# Substitutions in a nanobody against a HicA family toxin

The target was a bacterial HicA family toxin from a type II toxin-antitoxin system.

Target sequence: MGKVEKVLKKWGTKPTEVSRDEVVNILKRFGFEFDFKKGSHIVVRHTKLINQANFGALGEFTVPTKKGRTVKGFYLKEILVAISIVKGDE

Starting nanobody, numbered sequentially along the chain: QVQLVESGGGLVRPGGSLRLSCAASGSTSSIDIYGWYRQAPGKQRELVARIIGDDILDYADSVKGRFTISRDNAKNAVYLQMNSLKPEDTAVYYCNANSFSPDFPGYWGQGTQVTVSS

The two are predicted to dock like this:
């Protein structure tokens, strides 16, 4: 079982929060792009998300962070859905 | 290797119900994501419902509240309960299995026809 698989299975166990760097590193492995706004939010986009429900015409979503360091587990569900879209459309 | 076999399609009147089943065999413990997709003649295949792990659910807006995806890990099966069917739901329905592993190629069943007509 590779490192990416282990992390994603961990996210499925509904942790309270995870490292922001872990989120960014995993999303990079699936080809996501980022716009790092100052403060607590990351804009994440992928061409395969364009015109998908909840991702809009730009194919993007926002990941809030705590002080730029952690992501609350609540937001991992949307991230897992986004990854599943990218995997399912390949 | 994974094989997927769909069943449960058929002809039903508007407002009726069908339950689709997808039996998975082979290396099924590797599967993280099951999905139901559909394709009507002349249209692109589209997502209907997805289950990620045991309980993360993702539905197309057109089926929310009418369709329910579920899985039974003991039987290596995934289901689509379709209620309040409309003529617009007419399509070939495909089961899909995938994994978070980049090396997992994704697998599709052969499809089962659902026809909703008076």
């Amino acid at each position: 079982m590779g490192k990416v698989e282990k992390v994603l299975k961990k996210w499925g166990t509904k942790p309270t929060e995870v490292s922001r760097d872990e989120v960014v590193n995993i999303l990079k492995r699936f080809g996501f792009e980022f716009d790092f706004k100052k403060g607590s939010h990351i804009v994440v986009r992928h061409t395969k998300l364009i015109n998908q429900a909840n991702f809009g015409a730009l194919g993007e979503f926002t990941v809030p962070t705590k002080k730029g360091r952690t992501v609350k587990g609540f937001y991992l569900k949307e991230i897992l859905v986004a990854i599943s879209i990218v995997k399912g459309d390949e | 290797q994974v094989q997927l076999v769909e069943s449960g399609g058929g002809l039903v009147r508007p407002g009726g119900s069908l339950r689709l089943s997808c039996a998975a065999s082979g290396s099924t413990s590797s599967i993280d994501i099951y999905g139901w997709y559909r394709q009507a003649p002349g249209k692109q295949r589209e997502l209907v419902a997805r289950i990620i792990g045991d309980d993360i659910l993702d539905y197309a807006d057109s089926v929310k509240g009418r369709f329910t995806i579920s899985r039974d890990n003991a039987k290596n099966a995934v289901y689509l309960q379709m209620n309040s069917l409309k003529p617009e739901d007419t399509a070939v329905y495909y089961c899909n299995a995938n994994s978070f592993s980049p090396d997992f190629p994704g697998y599709w069943g052969q499809g089962t026809q659902v026809t909703v007509s008076s």

All structures and binding effects here are model predictions, and experiments might show something different.

## Round 1: Proline in place of Ile52

With proline, predicted binding deteriorated sharply relative to the starting design. Ile52, in the binder's CDR2, had rested against the target's helical Val81 and Ser84, and the variant found no reliable pose. Proline may have distorted the backbone there.

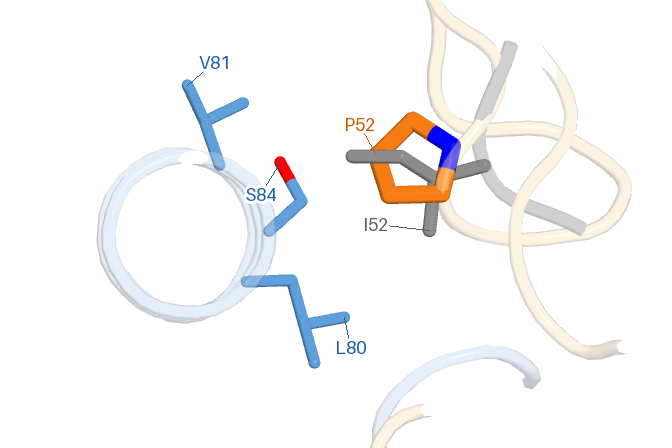
Proline at binder position 52 near target Leu80, Val81 and Ser84, with the old side chain gray, the new orange and target residues blue. These views use one predicted model apiece and draw its polar contacts as dashes; only those that persist from model to model count as bonds in the text.

## Round 2: Phenylalanine in place of Asp32, glutamate in place of Asn98

The pair's predicted effect was detrimental. Asp32 in CDR1 had formed a salt bridge with target Lys9, while Asn98 in CDR3 had hydrogen-bonded to the backbone of target Lys87. Without a dependable pose, neither substitution could be singled out.

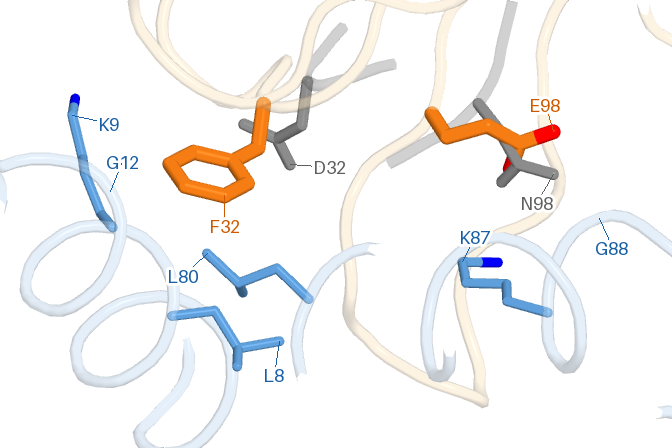
Binder Phe32 and Glu98 with target Lys9 and Lys87.

## Round 3: Leucine in place of Ser99, arginine in place of Pro102

This form was predicted to grip the target far less tightly, and could not be placed with confidence. Both original CDR3 residues had only grazed target Lys87, with Ser99 also brushing Glu5. They may have mattered more for loop shape.

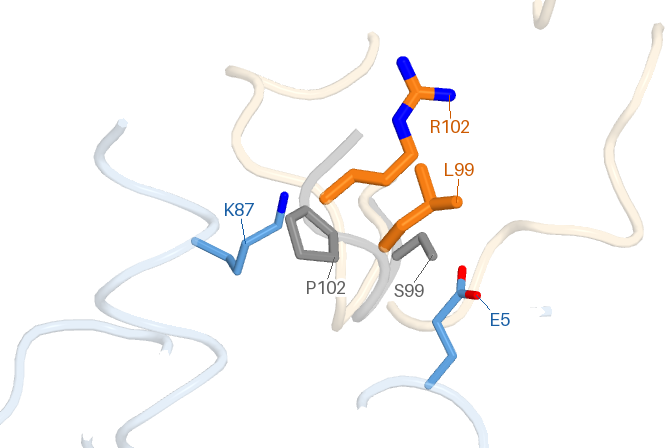
Binder Leu99 and Arg102, overlaid on the earlier pose, near target Glu5 and Lys87.

## Round 4: Aspartate in place of both Asn98 and Ser101

The double aspartate mutant was expected to bind far less avidly, and its pose was uncertain. Besides altering Asn98, it removed the Ser101 hydroxyl that had hydrogen-bonded to target Glu5, a carboxylate likely to repel aspartate.

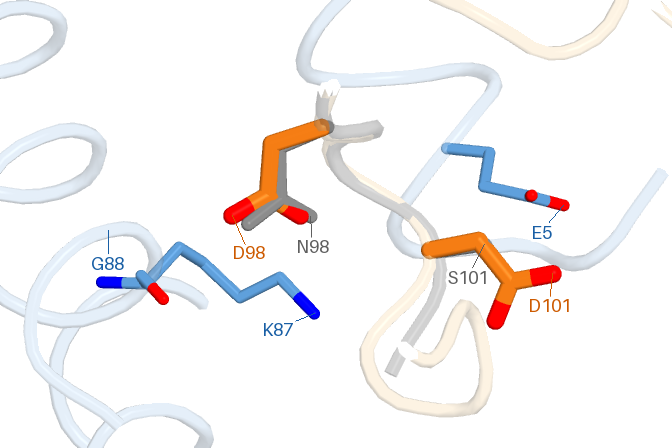
Binder Asp98 and Asp101, overlaid on the earlier pose, near target Glu5 and Lys87.

## Round 5: Valine in place of Ile56, arginine in place of Ser99

Predicted binding deteriorated steeply with this pair, leaving no trustworthy pose. Valine shortened a CDR2 side chain that had leaned on target Lys77, and arginine brought positive charge near target Lys87. Either could have been responsible.

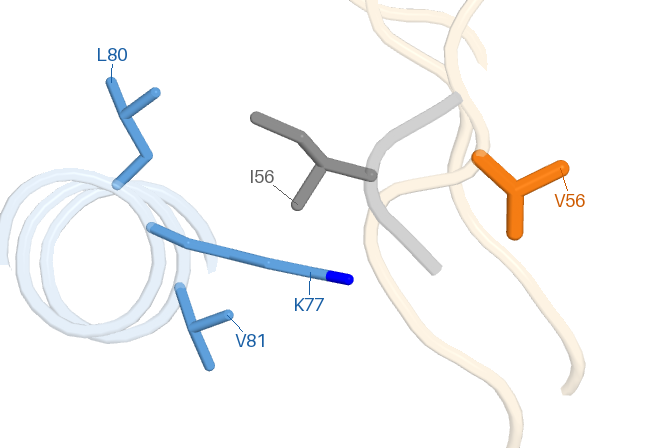
Binder Val56 with target Lys77, Leu80 and Val81.

## Round 6: Glutamine in place of Phe100, lysine in place of Ser101

The computed effect of these substitutions was severely detrimental, with no convincing pose. Phe100 had packed against target Leu8, Leu80 and Ile83, a hydrophobic patch probably ill suited to glutamine, although Ser101's hydroxyl was lost too.

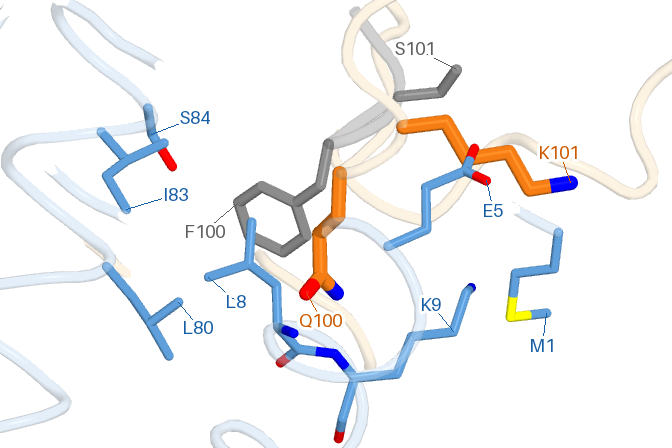
Binder Gln100 and Lys101, overlaid on the earlier pose, near target Glu5, Leu8, Leu80 and Ile83.

## Round 7: Aspartate in place of Asn98

The Asp98 form gripped far less tightly in the prediction and lacked a reliable pose. Aspartate has asparagine's size but cannot donate a hydrogen bond, which suggested that the amide's bond to the target's Lys87 backbone mattered. This substitution alone could account for round 4.

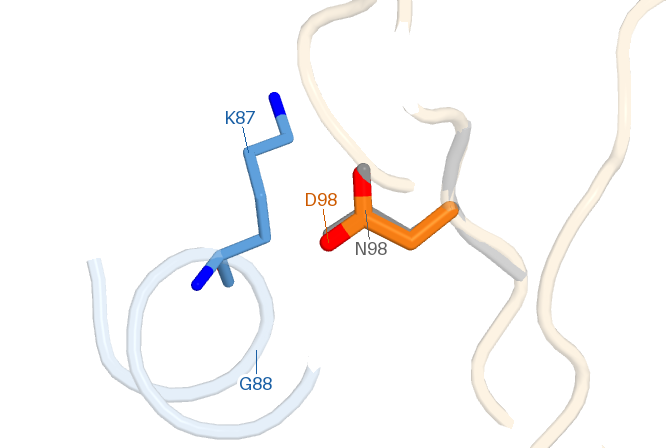
Binder Asp98, overlaid on the earlier pose, near target Lys87 and Gly88.

## Round 8: Valine in place of Ile52, tyrosine in place of Asp58

This mutant was expected to bind more avidly, and it became the best design so far. In CDR2, Asp58 had packed only on target Val81. Tyrosine covered Ala53, Val81 and Ile85 and hydrogen-bonded to Gln52 and the Ala53 backbone, bridging a target loop and helix. Val52 merely brushed target Leu80 and Ser84.

The binder's framework residues Leu47 and Asp61 reached target Ile85 and Ala53, respectively. Meanwhile, target Glu5 lost its bond to Ser101 and lay close to the like-charged Asp32.

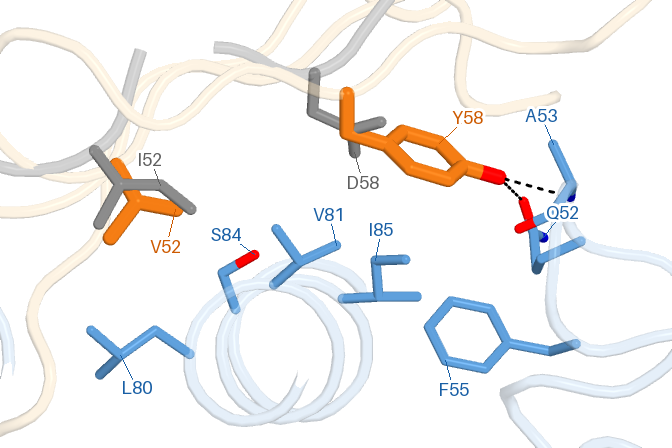
Binder Val52 and Tyr58 with target Gln52, Ala53, Val81, Ser84 and Ile85.

## Round 9: Alanine in place of Val52

With alanine, predicted binding fell far below the best design so far, and the pose became unreliable. Valine's faint target contacts hardly explained this; perhaps its branched side chain supported CDR2.

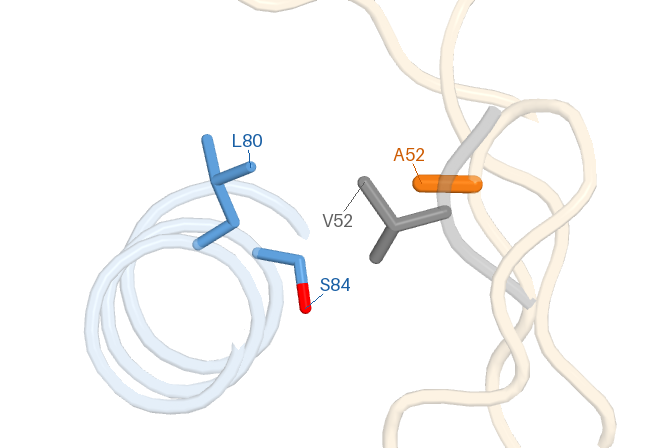
Binder Ala52, overlaid on the earlier pose, near target Leu80 and Ser84.

## Round 10: Methionine in place of Ile56, tyrosine in place of Pro102

The pair's modelled effect was unfavorable. Methionine kept isoleucine's contacts with target Lys77 and Leu80, tyrosine packed on target Phe30 and Lys87, and Ser101 regained Glu5. However, Asn98 lost its bond to the target's Lys87 backbone, possibly offsetting those gains.

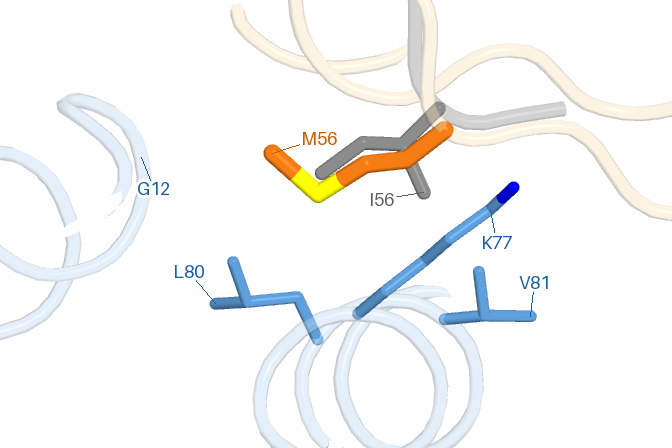
Binder Met56 with target Lys77 and Leu80.

## Round 11: Lysine in place of Tyr58, leucine in place of Asn98

This form was predicted to hold the target much less tightly, with no credible pose. It gave up both the ring spanning target Ala53, Val81 and Ile85 and the amide bonded to target Lys87, so their costs were inseparable.

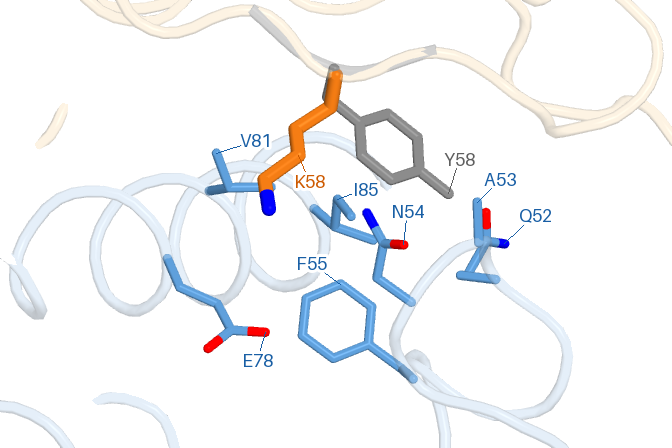
Binder Lys58, overlaid on the earlier pose, near target Gln52, Ala53, Val81 and Ile85.

## Round 12: Serine in place of Tyr58

The serine mutant was expected to bind less avidly. It only skimmed target Val81, and the Leu47 and Asp61 framework contacts disappeared. A hydroxyl apparently needed the ring's reach to be useful here.

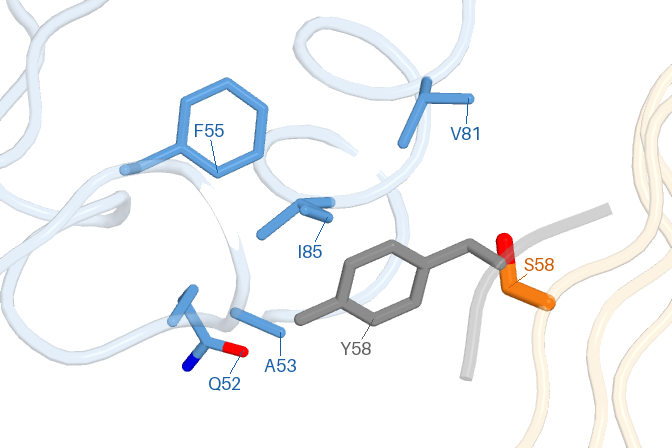
Binder Ser58 with target Gln52, Ala53, Val81 and Ile85.

## Round 13: Phenylalanine in place of Val52, lysine in place of Ser101

Predicted binding deteriorated with these substitutions. Phenylalanine packed on target Val81 and Ser84, while lysine scarcely reached Lys87. The pose shifted, with binder Arg50 trading target Ser84 for Gln52, Ile85 and a salt bridge to Asp89, and Leu47 leaving Ile85. The bulky ring may have forced the move, but it was not tested alone.

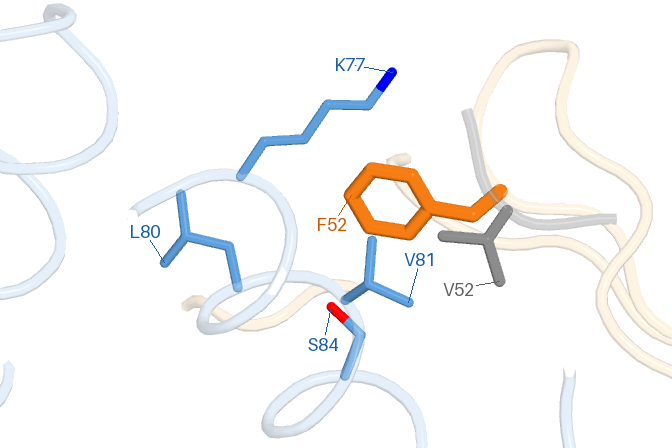
Binder Phe52 near target Val81 and Ser84, with the old binder overlaid on the new pose.

## Round 14: Aspartate in place of Tyr58

The predicted effect of restoring aspartate was detrimental. Its contacts shrank to target Val81, and Leu47 and Asp61 again disengaged. Since Val52 remained, this pointed to tyrosine as the source of round 8's gain.

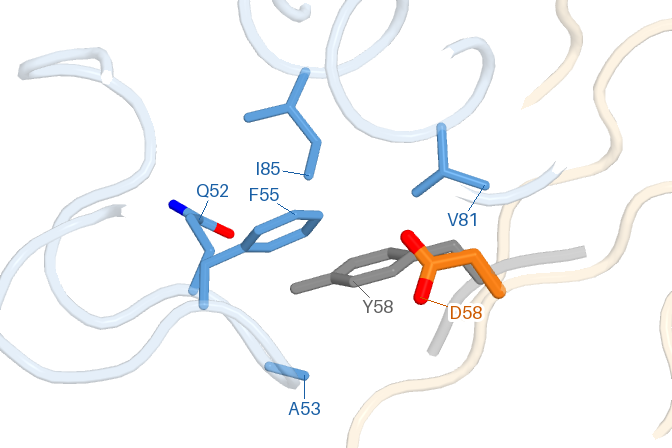
Binder Asp58 with target Gln52, Ala53, Val81 and Ile85.

## Round 15: Threonine in place of Ser30

The threonine form gripped about as tightly in the model and was not kept. Neither residue at this CDR1 position made steady contact with the target.

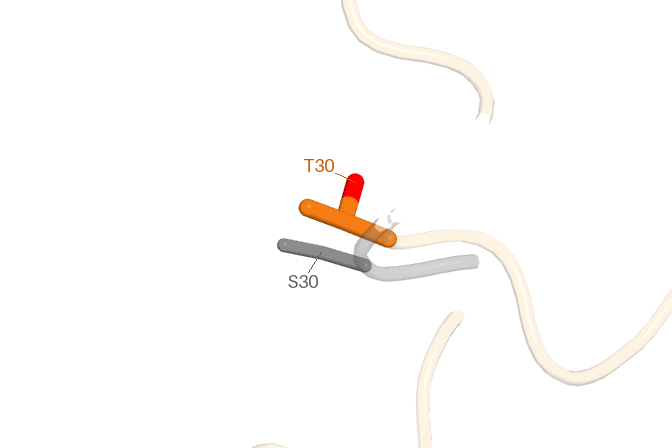
Binder Thr30, with no target residue close enough to draw.

## Round 16: Phenylalanine in place of Tyr58

The phenylalanine mutant was expected to bind less avidly. Its ring still covered target Ala53, Val81 and Ile85, but the hydrogen bonds to Gln52 and the Ala53 backbone were gone. Tyrosine's hydroxyl thus seemed to contribute beyond the packing.

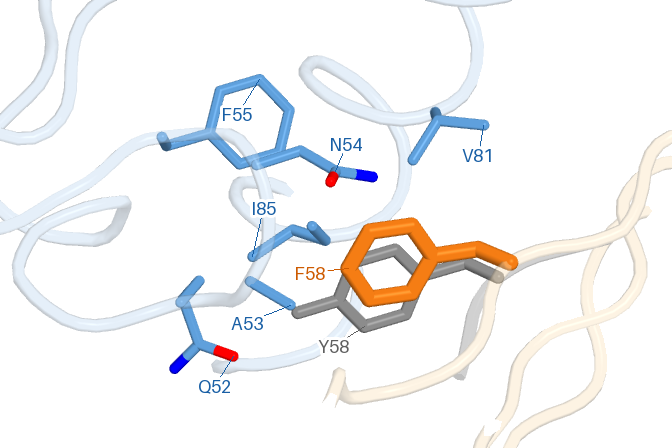
Binder Phe58 with target Gln52, Ala53, Val81 and Ile85.

## Round 17: Lysine in place of Arg50

With lysine, predicted binding improved, and the substitution was carried forward. Arginine at this CDR2 position had packed on target Ser84; lysine added Ile85, and Tyr58 reached target Phe55. With charge unchanged, the slimmer side chain presumably fitted the helix better.

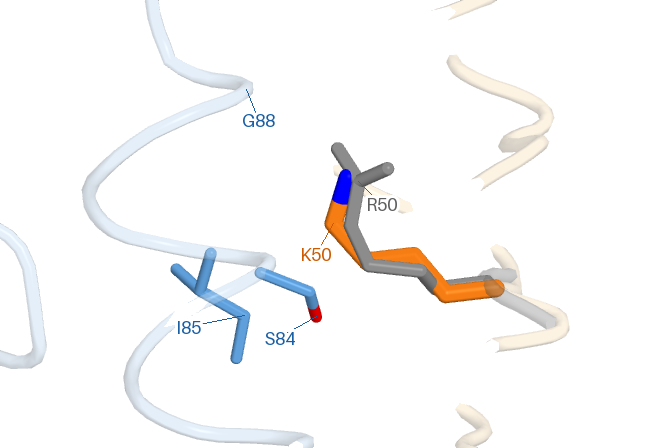
Binder Lys50 with target Ser84, Ile85 and Gly88.

## Round 18: Phenylalanine in place of Gly53

The computed effect of phenylalanine was favorable, and it was kept. Glycine in CDR2 had made no steady contact, whereas the ring settled on target Leu8, Lys9, Gly12 and Leu80, probably using the room left by Gly12's lack of a side chain. Target Glu5 regained its bond to Ser101 and no longer crowded Asp32, though Tyr58 lost target Phe55.

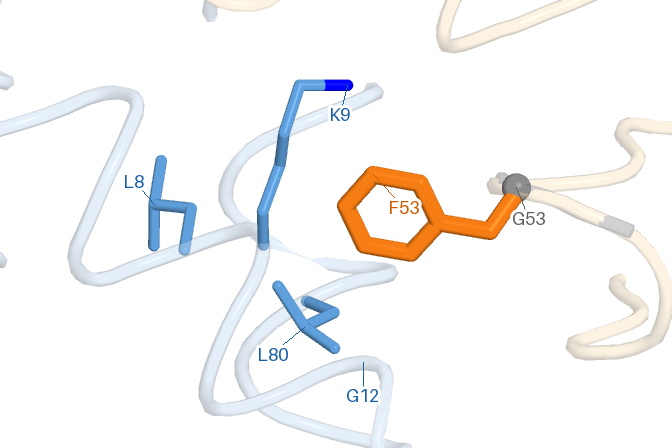
Binder Phe53 with target Leu8, Lys9, Gly12 and Leu80.

## What this target wants from a binder

The best design overall carried Lys50, Val52, Phe53 and Tyr58. It was predicted to bind far better than the starting nanobody, with a confidently modelled interface.

Final sequence: QVQLVESGGGLVRPGGSLRLSCAASGSTSSIDIYGWYRQAPGKQRELVAKIVFDDILYYADSVKGRFTISRDNAKNAVYLQMNSLKPEDTAVYYCNANSFSPDFPGYWGQGTQVTVSS

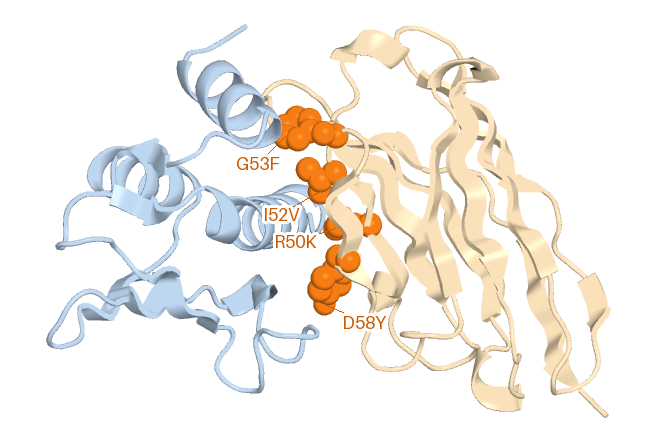
The final complex, with the target pale blue, the binder pale orange and side chains differing from the start as orange spheres.

The predictions favored aromatic rings on the target's hydrophobic helical surface: the binder's Phe53 and Phe100 around Leu8 and Leu80, and Tyr58 across Val81 and Ile85, with its hydroxyl reaching the target's Ala53 backbone. Lysine suited binder position 50 better than arginine, and a medium, branched side chain suited position 52.

Polar contacts surrounded this core, although most were not tested singly. Binder Asp32 and Asp55 paired with target Lys9 and Lys14, Ser101 bonded to target Glu5, and Asn98 and the CDR3 backbone held target Lys87.

The predictions argued against proline or alanine at binder position 52, aspartate at 98, and losing either ring or hydroxyl at 58. Every variant that altered CDR3 fared worse, though usually with paired substitutions, so the models favored preserving that loop and improving the fit of CDR2.